# Variants of a minibinder against a Micrococcales cupin protein

The target was the (S)-ureidoglycine aminohydrolase cupin domain-containing protein from Micrococcales.

Target sequence: MAIVRSIAQVEESEKEVEPLALPLADPLGAEIETKTYNLFSTEEETIHAGTWETATGLSRWDFSDGGEVIYVLGGRMTVQRDGEEPKEVGPGDLAVFPQGWTGTWNVTERLSKVYVMYS

Starting minibinder, 69 residues: RLSAEEAWREFLRSRYFRAFEARYGDDPAYWERVVASARAQFLRFYRRNPGLSLEKVFRRFYRRALRRR

Modelled complex:
Amino acid sequence: MAIVRSIAQVEESEKEVEPLALPLADPLGAEIETKTYNLFSTEEETIHAGTWETATGLSRWDFSDGGEVIYVLGGRMTVQRDGEEPKEVGPGDLAVFPQGWTGTWNVTERLSKVYVMYS
Amino acid sequence: RLSAEEAWREFLRSRYFRAFEARYGDDPAYWERVVASARAQFLRFYRRNPGLSLEKVFRRFYRRALRRR
Repeated sequence: MAIVRSIAQVEESEKEVEPLALPLADPLGAEIETKTYNLFSTEEETIHAGTWETATGLSRWDFSDGGEVIYVLGGRMTVQRDGEEPKEVGPGDLAVFPQGWTGTWNVTERLSKVYVMYS
Repeated sequence: RLSAEEAWREFLRSRYFRAFEARYGDDPAYWERVVASARAQFLRFYRRNPGLSLEKVFRRFYRRALRRR
């Protein structure tokens, strides 16, 4: 059976509110509040899918153990893989942070996204 | 059921924590920060999942922490 949820119908009480934290990511300034609605995880916990929201801020990200596919619902950020030029990511963009990606996310407008994390 | 603090102490003795240390333990200052963060996240995860066995808590917490690694 398919697992289906309308994003517009997800209530705030269903979201897990946490500060962005190690080892997931390392805020490089003030604390960054995040909210997660995890729709699905495989039994082996190798795939996680849901939605995620973040306050603005600069953070360091390390995808050494797995990657992430995102679709941006709203907001804006600049992502920069170490040693590469920065890229803008905004509403309607599809992006992949493949395994081995390390770099920074600079969220400049409160951002929300669909995610699929895989490992 | 073990208290959250007791469960955390047991997690520190688990094979999952050894794997975590093997990955992040090279720099003592960084490791200290990572462990403090992991402890806070573990206590929250444990309290929010009262129906899971201790082994499932350890395995799922370890795997969940990897989604950003």

All structures and binding effects here were computed rather than measured, so read them as predictions.

## p.Ser37Pro

Under p.Ser37Pro, in the binder's third helix, predicted affinity moved downward. Neither design could be placed reliably on the target, so there were no contacts to compare. Proline removes serine's hydroxyl and cannot donate the backbone hydrogen bond a helix needs, and either loss may have mattered. The starting design remained the reference, the best design so far and the one on which the next variant was built.

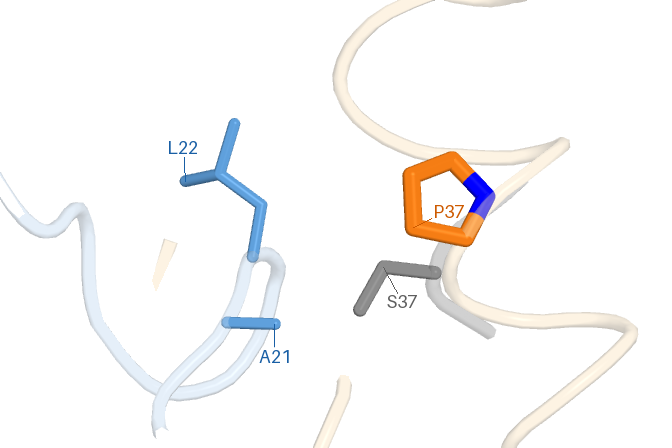
The p.Ser37Pro site near target Ala21 and Leu22, with the old side chain in gray, the new one in orange and target residues in blue. The close-ups each come from a single predicted structure, whose polar contacts are dashed; a bond that most other predictions lack is treated as absent in the text.

## p.Arg63Lys

This variant carried p.Arg63Lys in the binder's fourth helix; its computed affinity roughly matched the reference. The binding geometry was uncertain with either residue. Lysine keeps arginine's positive charge and flexibility, so the exchange probably altered little of the local chemistry. It was not retained.

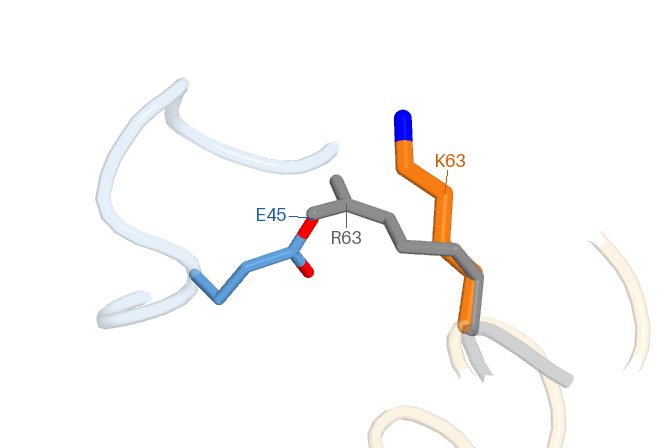
The p.Arg63Lys site and target Glu45, with the old binder overlaid on the new pose.

## p.Arg64Met and p.Arg68Met

Together, p.Arg64Met in binder helix 4 and p.Arg68Met in the loop after it were predicted to be detrimental to binding. No dependable contacts were available before or after. Methionine is long but uncharged, and losing two positive charges might have weakened attraction to this acidic target. The effect could not be divided between the mutations, and both were dropped.

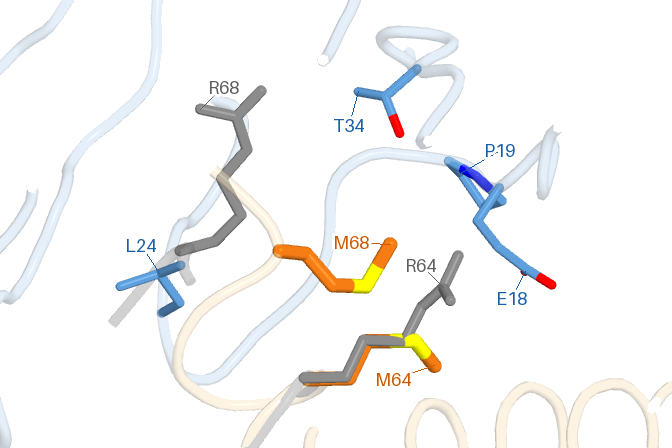
The p.Arg64Met and p.Arg68Met sites with target Glu18, Pro19, Leu24 and Thr34, the old binder superimposed on the new pose.

## p.Arg48Ile

With p.Arg48Ile in binder helix 3, modelled affinity fell. A long, charged side chain became a shorter, branched hydrocarbon unable to form salt bridges. Lost electrostatic attraction was a plausible cause, although neither model settled on a trustworthy pose. Arg48 stayed in the binder.

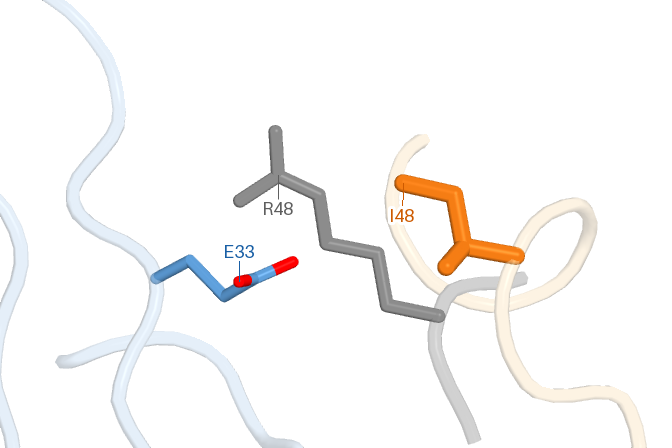
The p.Arg48Ile site and target Glu33, with the old binder laid onto the new pose.

## p.Arg68Phe

The next variant placed p.Arg68Phe in the binder's terminal loop; predicted affinity was about level with the reference. Whereas the reference had no well-defined placement, this variant did, with its Phe68 resting against target His48 and Met117. An aromatic ring suits both a histidine ring and a methionine side chain, but these contacts brought no clear gain here, and the reference was unchanged.

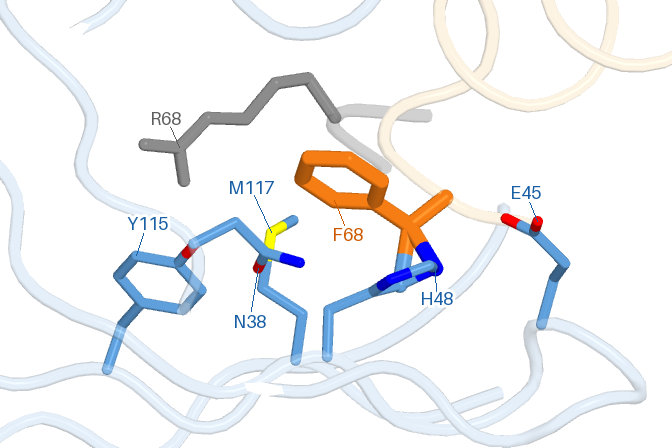
The p.Arg68Phe site among target Asn38, Glu45, His48, Tyr115 and Met117, with the old binder aligned to the new pose.

## p.Leu66Asp

Relative to the reference, p.Leu66Asp in binder helix 4 was expected to harm binding. Both poses were too uncertain to show why. Aspartate is short, costly to bury and less suited to a helix than leucine, so it may have disturbed nonpolar packing or the helix itself. The leucine was kept.

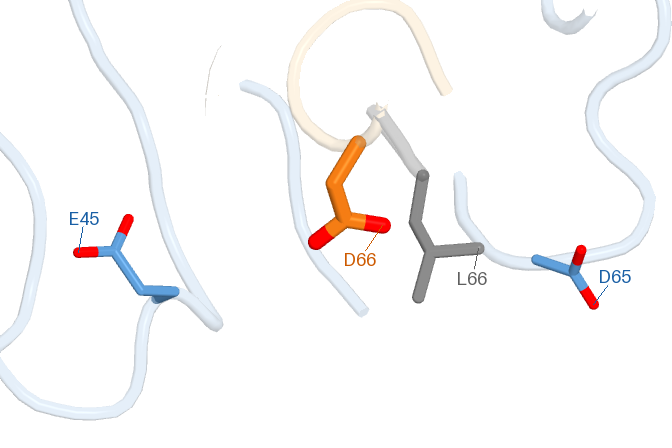
Close-up of p.Leu66Asp with target Glu45 and Asp65.

## p.Arg64Met and p.Arg69Met

Under p.Arg64Met in helix 4 and p.Arg69Met at the binder's last residue, computed affinity moved downward. Contacts again could not be assigned. Both unfavorable methionine pairs shared p.Arg64Met, which cast suspicion on it, but it was never tested alone and each pair also removed a second charge. Neither mutation was carried forward.

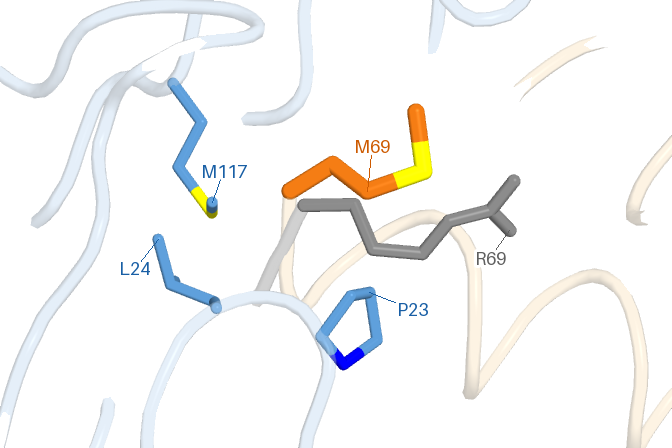
The p.Arg69Met site with target Pro23, Leu24 and Met117, the old binder overlaid on the new pose.

## p.Arg68Ala

This variant trimmed a side chain in the binder's terminal loop with p.Arg68Ala; modelled affinity stayed close to the reference. Neither design had a reliable pose. Because alanine removes both the charge and most of the side chain, the result suggested that Arg68 contributed little in the starting binder. The reference stood.

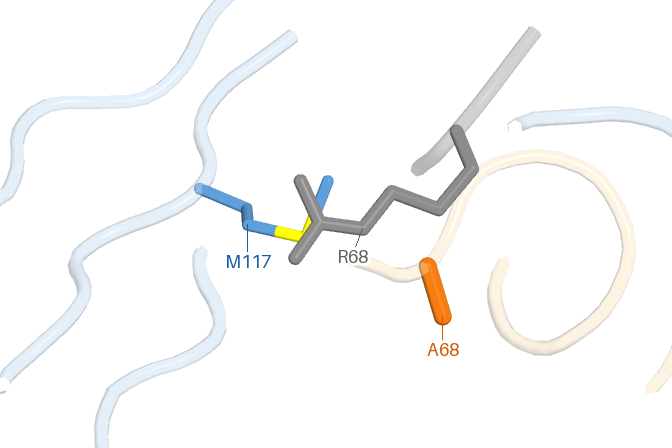
The p.Arg68Ala site and target Met117, with the old binder superimposed on the new pose.

## p.Ser37Val

In binder helix 3, p.Ser37Val was predicted to be unfavorable for binding. The models offered no firm contacts to explain it. Valine retains the backbone amide hydrogen that proline lacks, yet both fared worse than serine. The missing hydroxyl or added bulk could have been their common problem, and valine was set aside too.

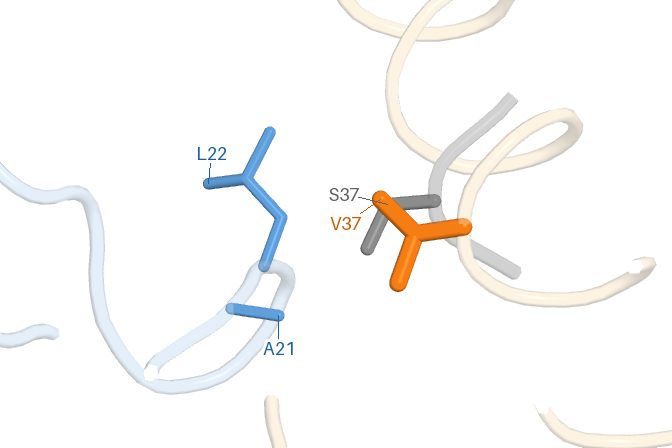
Close-up of p.Ser37Val with target Ala21 and Leu22.

## p.Arg69His

Under p.Arg69His, at the end of the binder's terminal loop, predicted affinity hardly moved. The placement on the target remained unresolved. Histidine is polar but shorter than arginine and mostly neutral, so a full positive charge here appeared dispensable in this background. The mutation was not adopted.

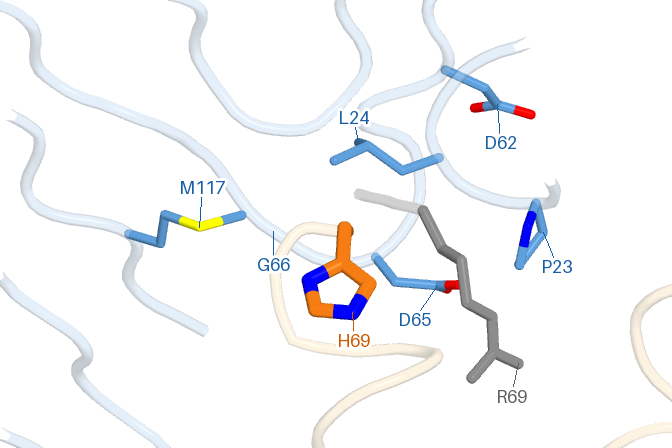
The p.Arg69His site with target Pro23, Leu24, Asp62, Asp65, Gly66 and Met117.

## p.Val34Phe

This variant introduced p.Val34Phe into binder helix 3; computed affinity was much the same as the reference. Neither residue had contacts that could be trusted. The position seemed to tolerate a larger hydrophobic side chain without profiting from it, and valine was retained.

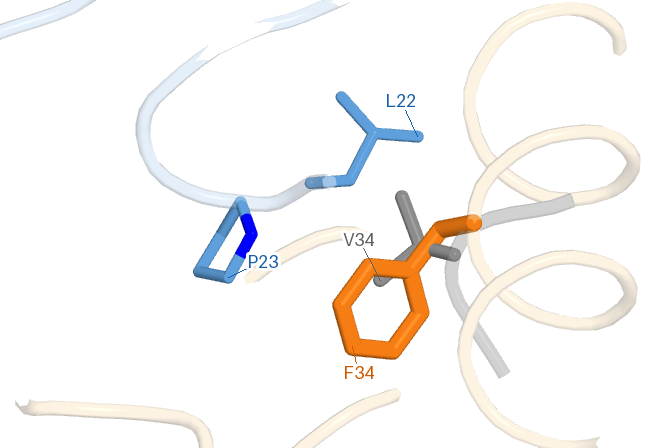
Close-up of p.Val34Phe with target Leu22 and Pro23.

## p.Ser37Arg

The helix 3 mutation p.Ser37Arg was, by prediction, detrimental to binding the target. Once more, no reliable pose emerged. Arginine is polar and favors helices, so neither hydrophobicity nor helix disruption could explain all three losses at binder position 37. A preference for a small hydrogen-bonding side chain fitted them all, and serine stayed.

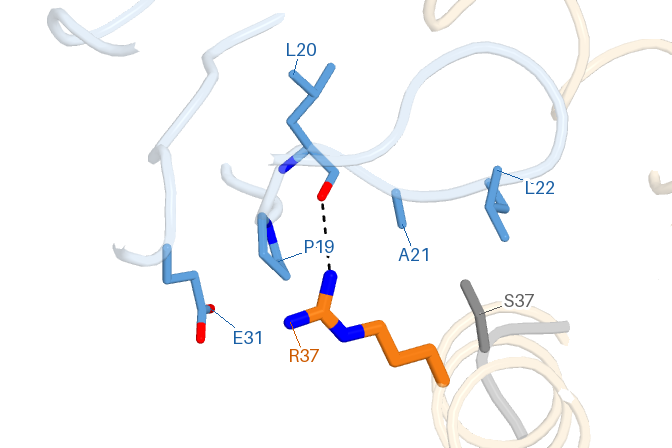
The p.Ser37Arg site with target Pro19, Leu20, Ala21, Leu22 and Glu31.

## p.Arg63Tyr

Under p.Arg63Tyr in binder helix 4, predicted affinity moved sharply upward. An uncertain placement gave way to a well-defined one, with binder Tyr63 lying against Glu45 in a target loop.

Charge alone would have recommended arginine or lysine beside a glutamate, yet those two had performed alike and tyrosine did far better. Its broad, rigid ring may have offered the glutamate's methylene groups a packing surface that the flexible side chains could not. This variant became the reference.

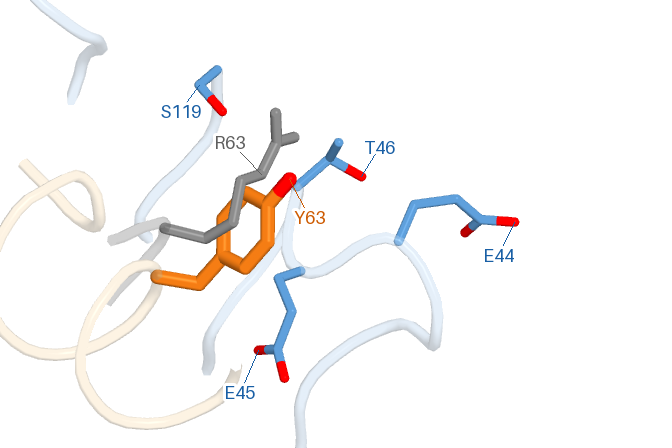
Close-up of p.Arg63Tyr with target Glu44, Glu45, Thr46 and Ser119.

## p.Phe20Leu and p.Tyr24His

This variant combined p.Phe20Leu and p.Tyr24His in binder helix 2; modelled affinity increased relative to the reference. Binder Leu20 only grazed target Pro23, as the phenylalanine had. Binder His24 preserved the tyrosine's packing against that proline but lost its hydrogen bond to target Asp65. Meanwhile, binder Val34 shifted from target Leu22 to Pro23.

The contacts did not readily explain the gain. Two smaller side chains may have let the helices settle better around the target loop, but neither could be credited alone. Both joined Tyr63 in the new reference.

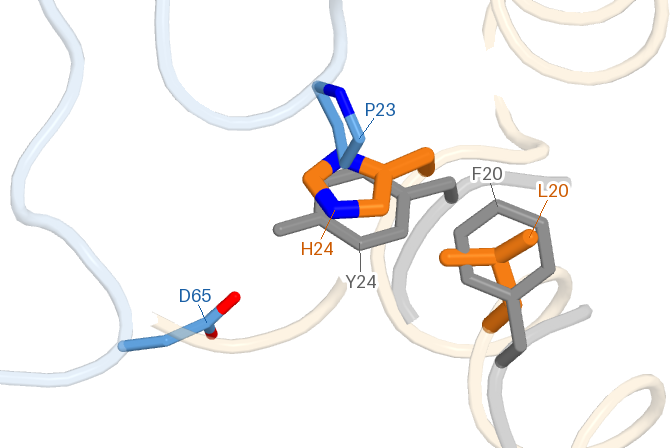
The p.Phe20Leu and p.Tyr24His sites with target Pro23 and Asp65.

## p.Arg68Pro

Against this reference, p.Arg68Pro in the binder's terminal loop was expected to weaken binding. Binder Arg68 had hydrogen-bonded to the backbone of target Asp62 and lain against target Phe63, Asp65, Gly66 and Met117. Proline kept only the packing with Phe63 and Asp65, while binder Arg67 gained a hydrogen bond to the backbone of target Asp65.

The reduced contact may have mattered. However, alanine had been tolerated here in the starting design, so proline's constraint on the backbone was another possible cause. The variant was discarded.

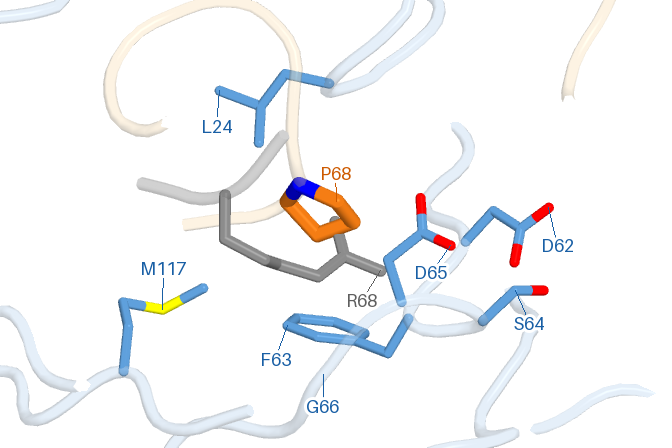
The p.Arg68Pro site with target Leu24, Asp62 through Gly66, and Met117.

## p.Tyr30Phe

With p.Tyr30Phe in binder helix 3, computed affinity dropped steeply. Binder Tyr30 had rested against target Leu22, whereas the variant could no longer be positioned with confidence. Only a hydroxyl was removed, and phenylalanine should pack against leucine too, so the old contact did not account for so large a loss. The hydroxyl may have supported the binder's own shape or oriented the ring. Tyrosine was kept.

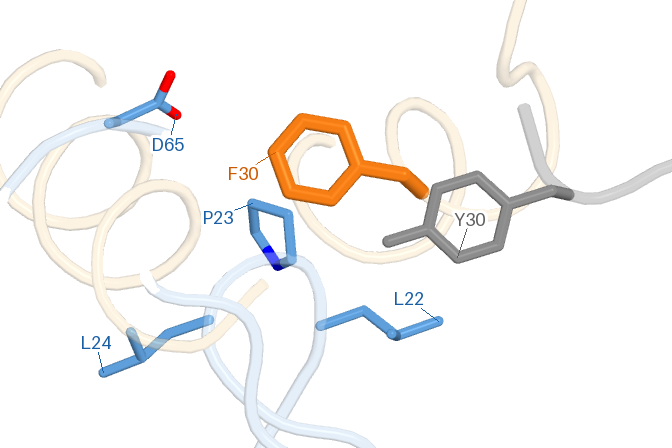
The p.Tyr30Phe site with target Leu22, Pro23, Leu24 and Asp65, the variant overlaid on the earlier design's pose.

## p.His24Glu and p.Arg69Glu

This variant paired p.His24Glu in binder helix 2 with p.Arg69Glu in the terminal loop; predicted affinity fell far below the reference. Binder His24 had packed against target Pro23, while binder Arg69 had hydrogen-bonded to target Asn38 and Tyr115 and leaned on Met117. With the glutamates, no dependable pose remained.

Besides disturbing those contacts, the added negative charges may have been repelled by the acidic target surface. Their separate effects were unknown, and neither was carried forward.

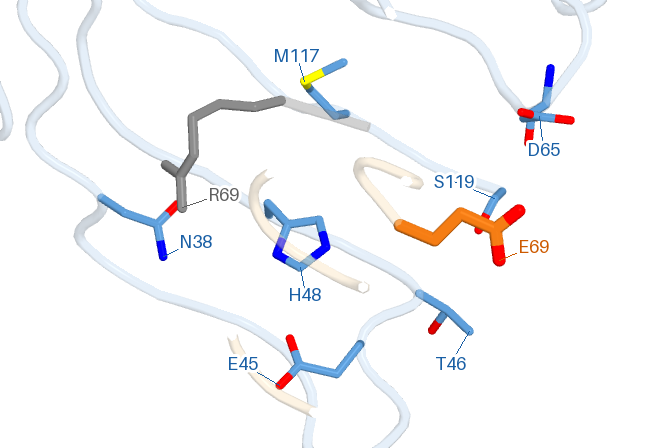
The p.Arg69Glu site with target residues including Asn38, Glu45, Asp65 and Met117, the variant laid onto the earlier design's pose.

## p.Arg68Phe alongside Leu20, His24 and Tyr63

On the current reference, p.Arg68Phe was predicted to be beneficial for binding. This binder loop residue gave up its hydrogen bond to the backbone of target Asp62 and its packing with target Phe63, Asp65 and Gly66. The ring stayed against target Met117 and also reached His48, both on strands. Elsewhere, binder Val34 regained target Leu22, binder Arg67 formed a hydrogen bond to the backbone of target Asp65, and binder Arg69 lost its packing with target Met117.

The same ring had met the same partners in the starting background without a clear benefit. Its value therefore seemed to depend on the mutations accumulated since, perhaps because they seated the rest of the binder better. The mutation was kept.

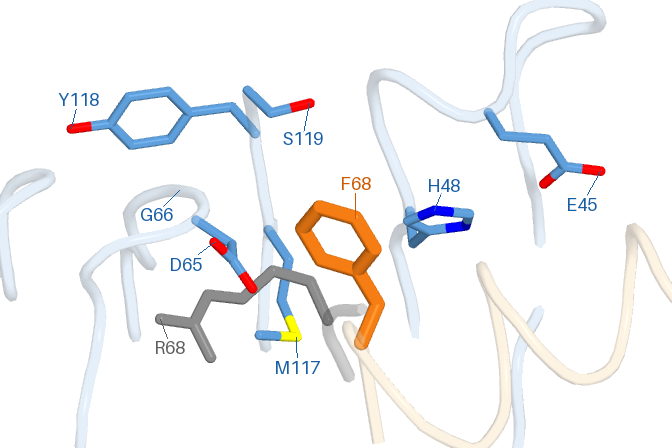
Close-up of p.Arg68Phe with target Glu45, His48, Asp65, Gly66, Met117, Tyr118 and Ser119.

## The final design

The best design overall carried p.Phe20Leu, p.Tyr24His, p.Arg63Tyr and p.Arg68Phe. Its predicted binding was far better than that of the start, and its interface was modelled with confidence.

Final sequence: RLSAEEAWREFLRSRYFRALEARHGDDPAYWERVVASARAQFLRFYRRNPGLSLEKVFRRFYYRALRFR

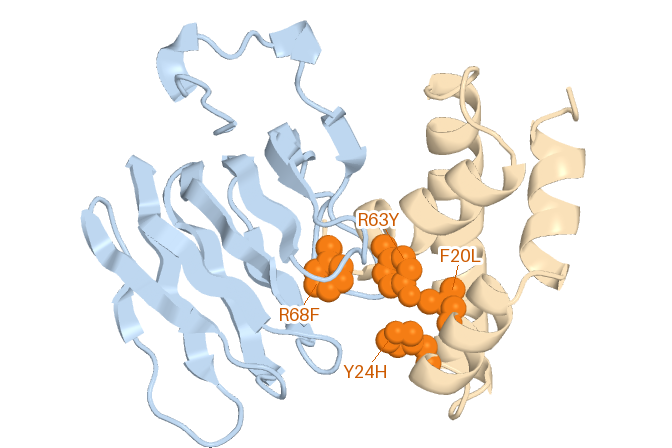
The whole final complex, with the target in pale blue, the binder in pale orange and the side chains that differ from the start as orange spheres.

## What this target wants from a binder

The predictions favored close packing around the target loop at Leu22 and Pro23. In the final model, binder Tyr30, Arg33 and Val34 covered the leucine, while binder His24, Val34 and Leu66 covered the proline. Binder Leu20 and His24 were preferred as a pair over the larger originals. Binder Ser37 and Gln41 hydrogen-bonded to the backbone of target Leu22, which may explain why a small, polar serine outperformed every replacement tried.

Around this patch, the models favored positive side chains facing the target's acids. Salt bridges joined binder Arg23 and Arg67 to target Asp65, binder Arg33 to target Asp26, binder Arg44 and Arg48 to target Glu18, binder Arg48 and Arg69 to target Glu16, and binder Arg64 to target Glu45. Binder Arg59 added a hydrogen bond to the backbone of target Glu43.

At two binder positions, the predictions preferred an aromatic ring to arginine. Tyr63, against target Glu45, brought the largest gain, and Phe68, against target His48 and Met117, helped once the other retained mutations were present.

The predictions argued against replacing binder Ser37, removing the hydroxyl of Tyr30, or placing isoleucine at position 48, aspartate at 66 or proline at 68. They also disfavored paired changes that stripped arginines from the binder's C-terminal end or put glutamates at positions 24 and 69.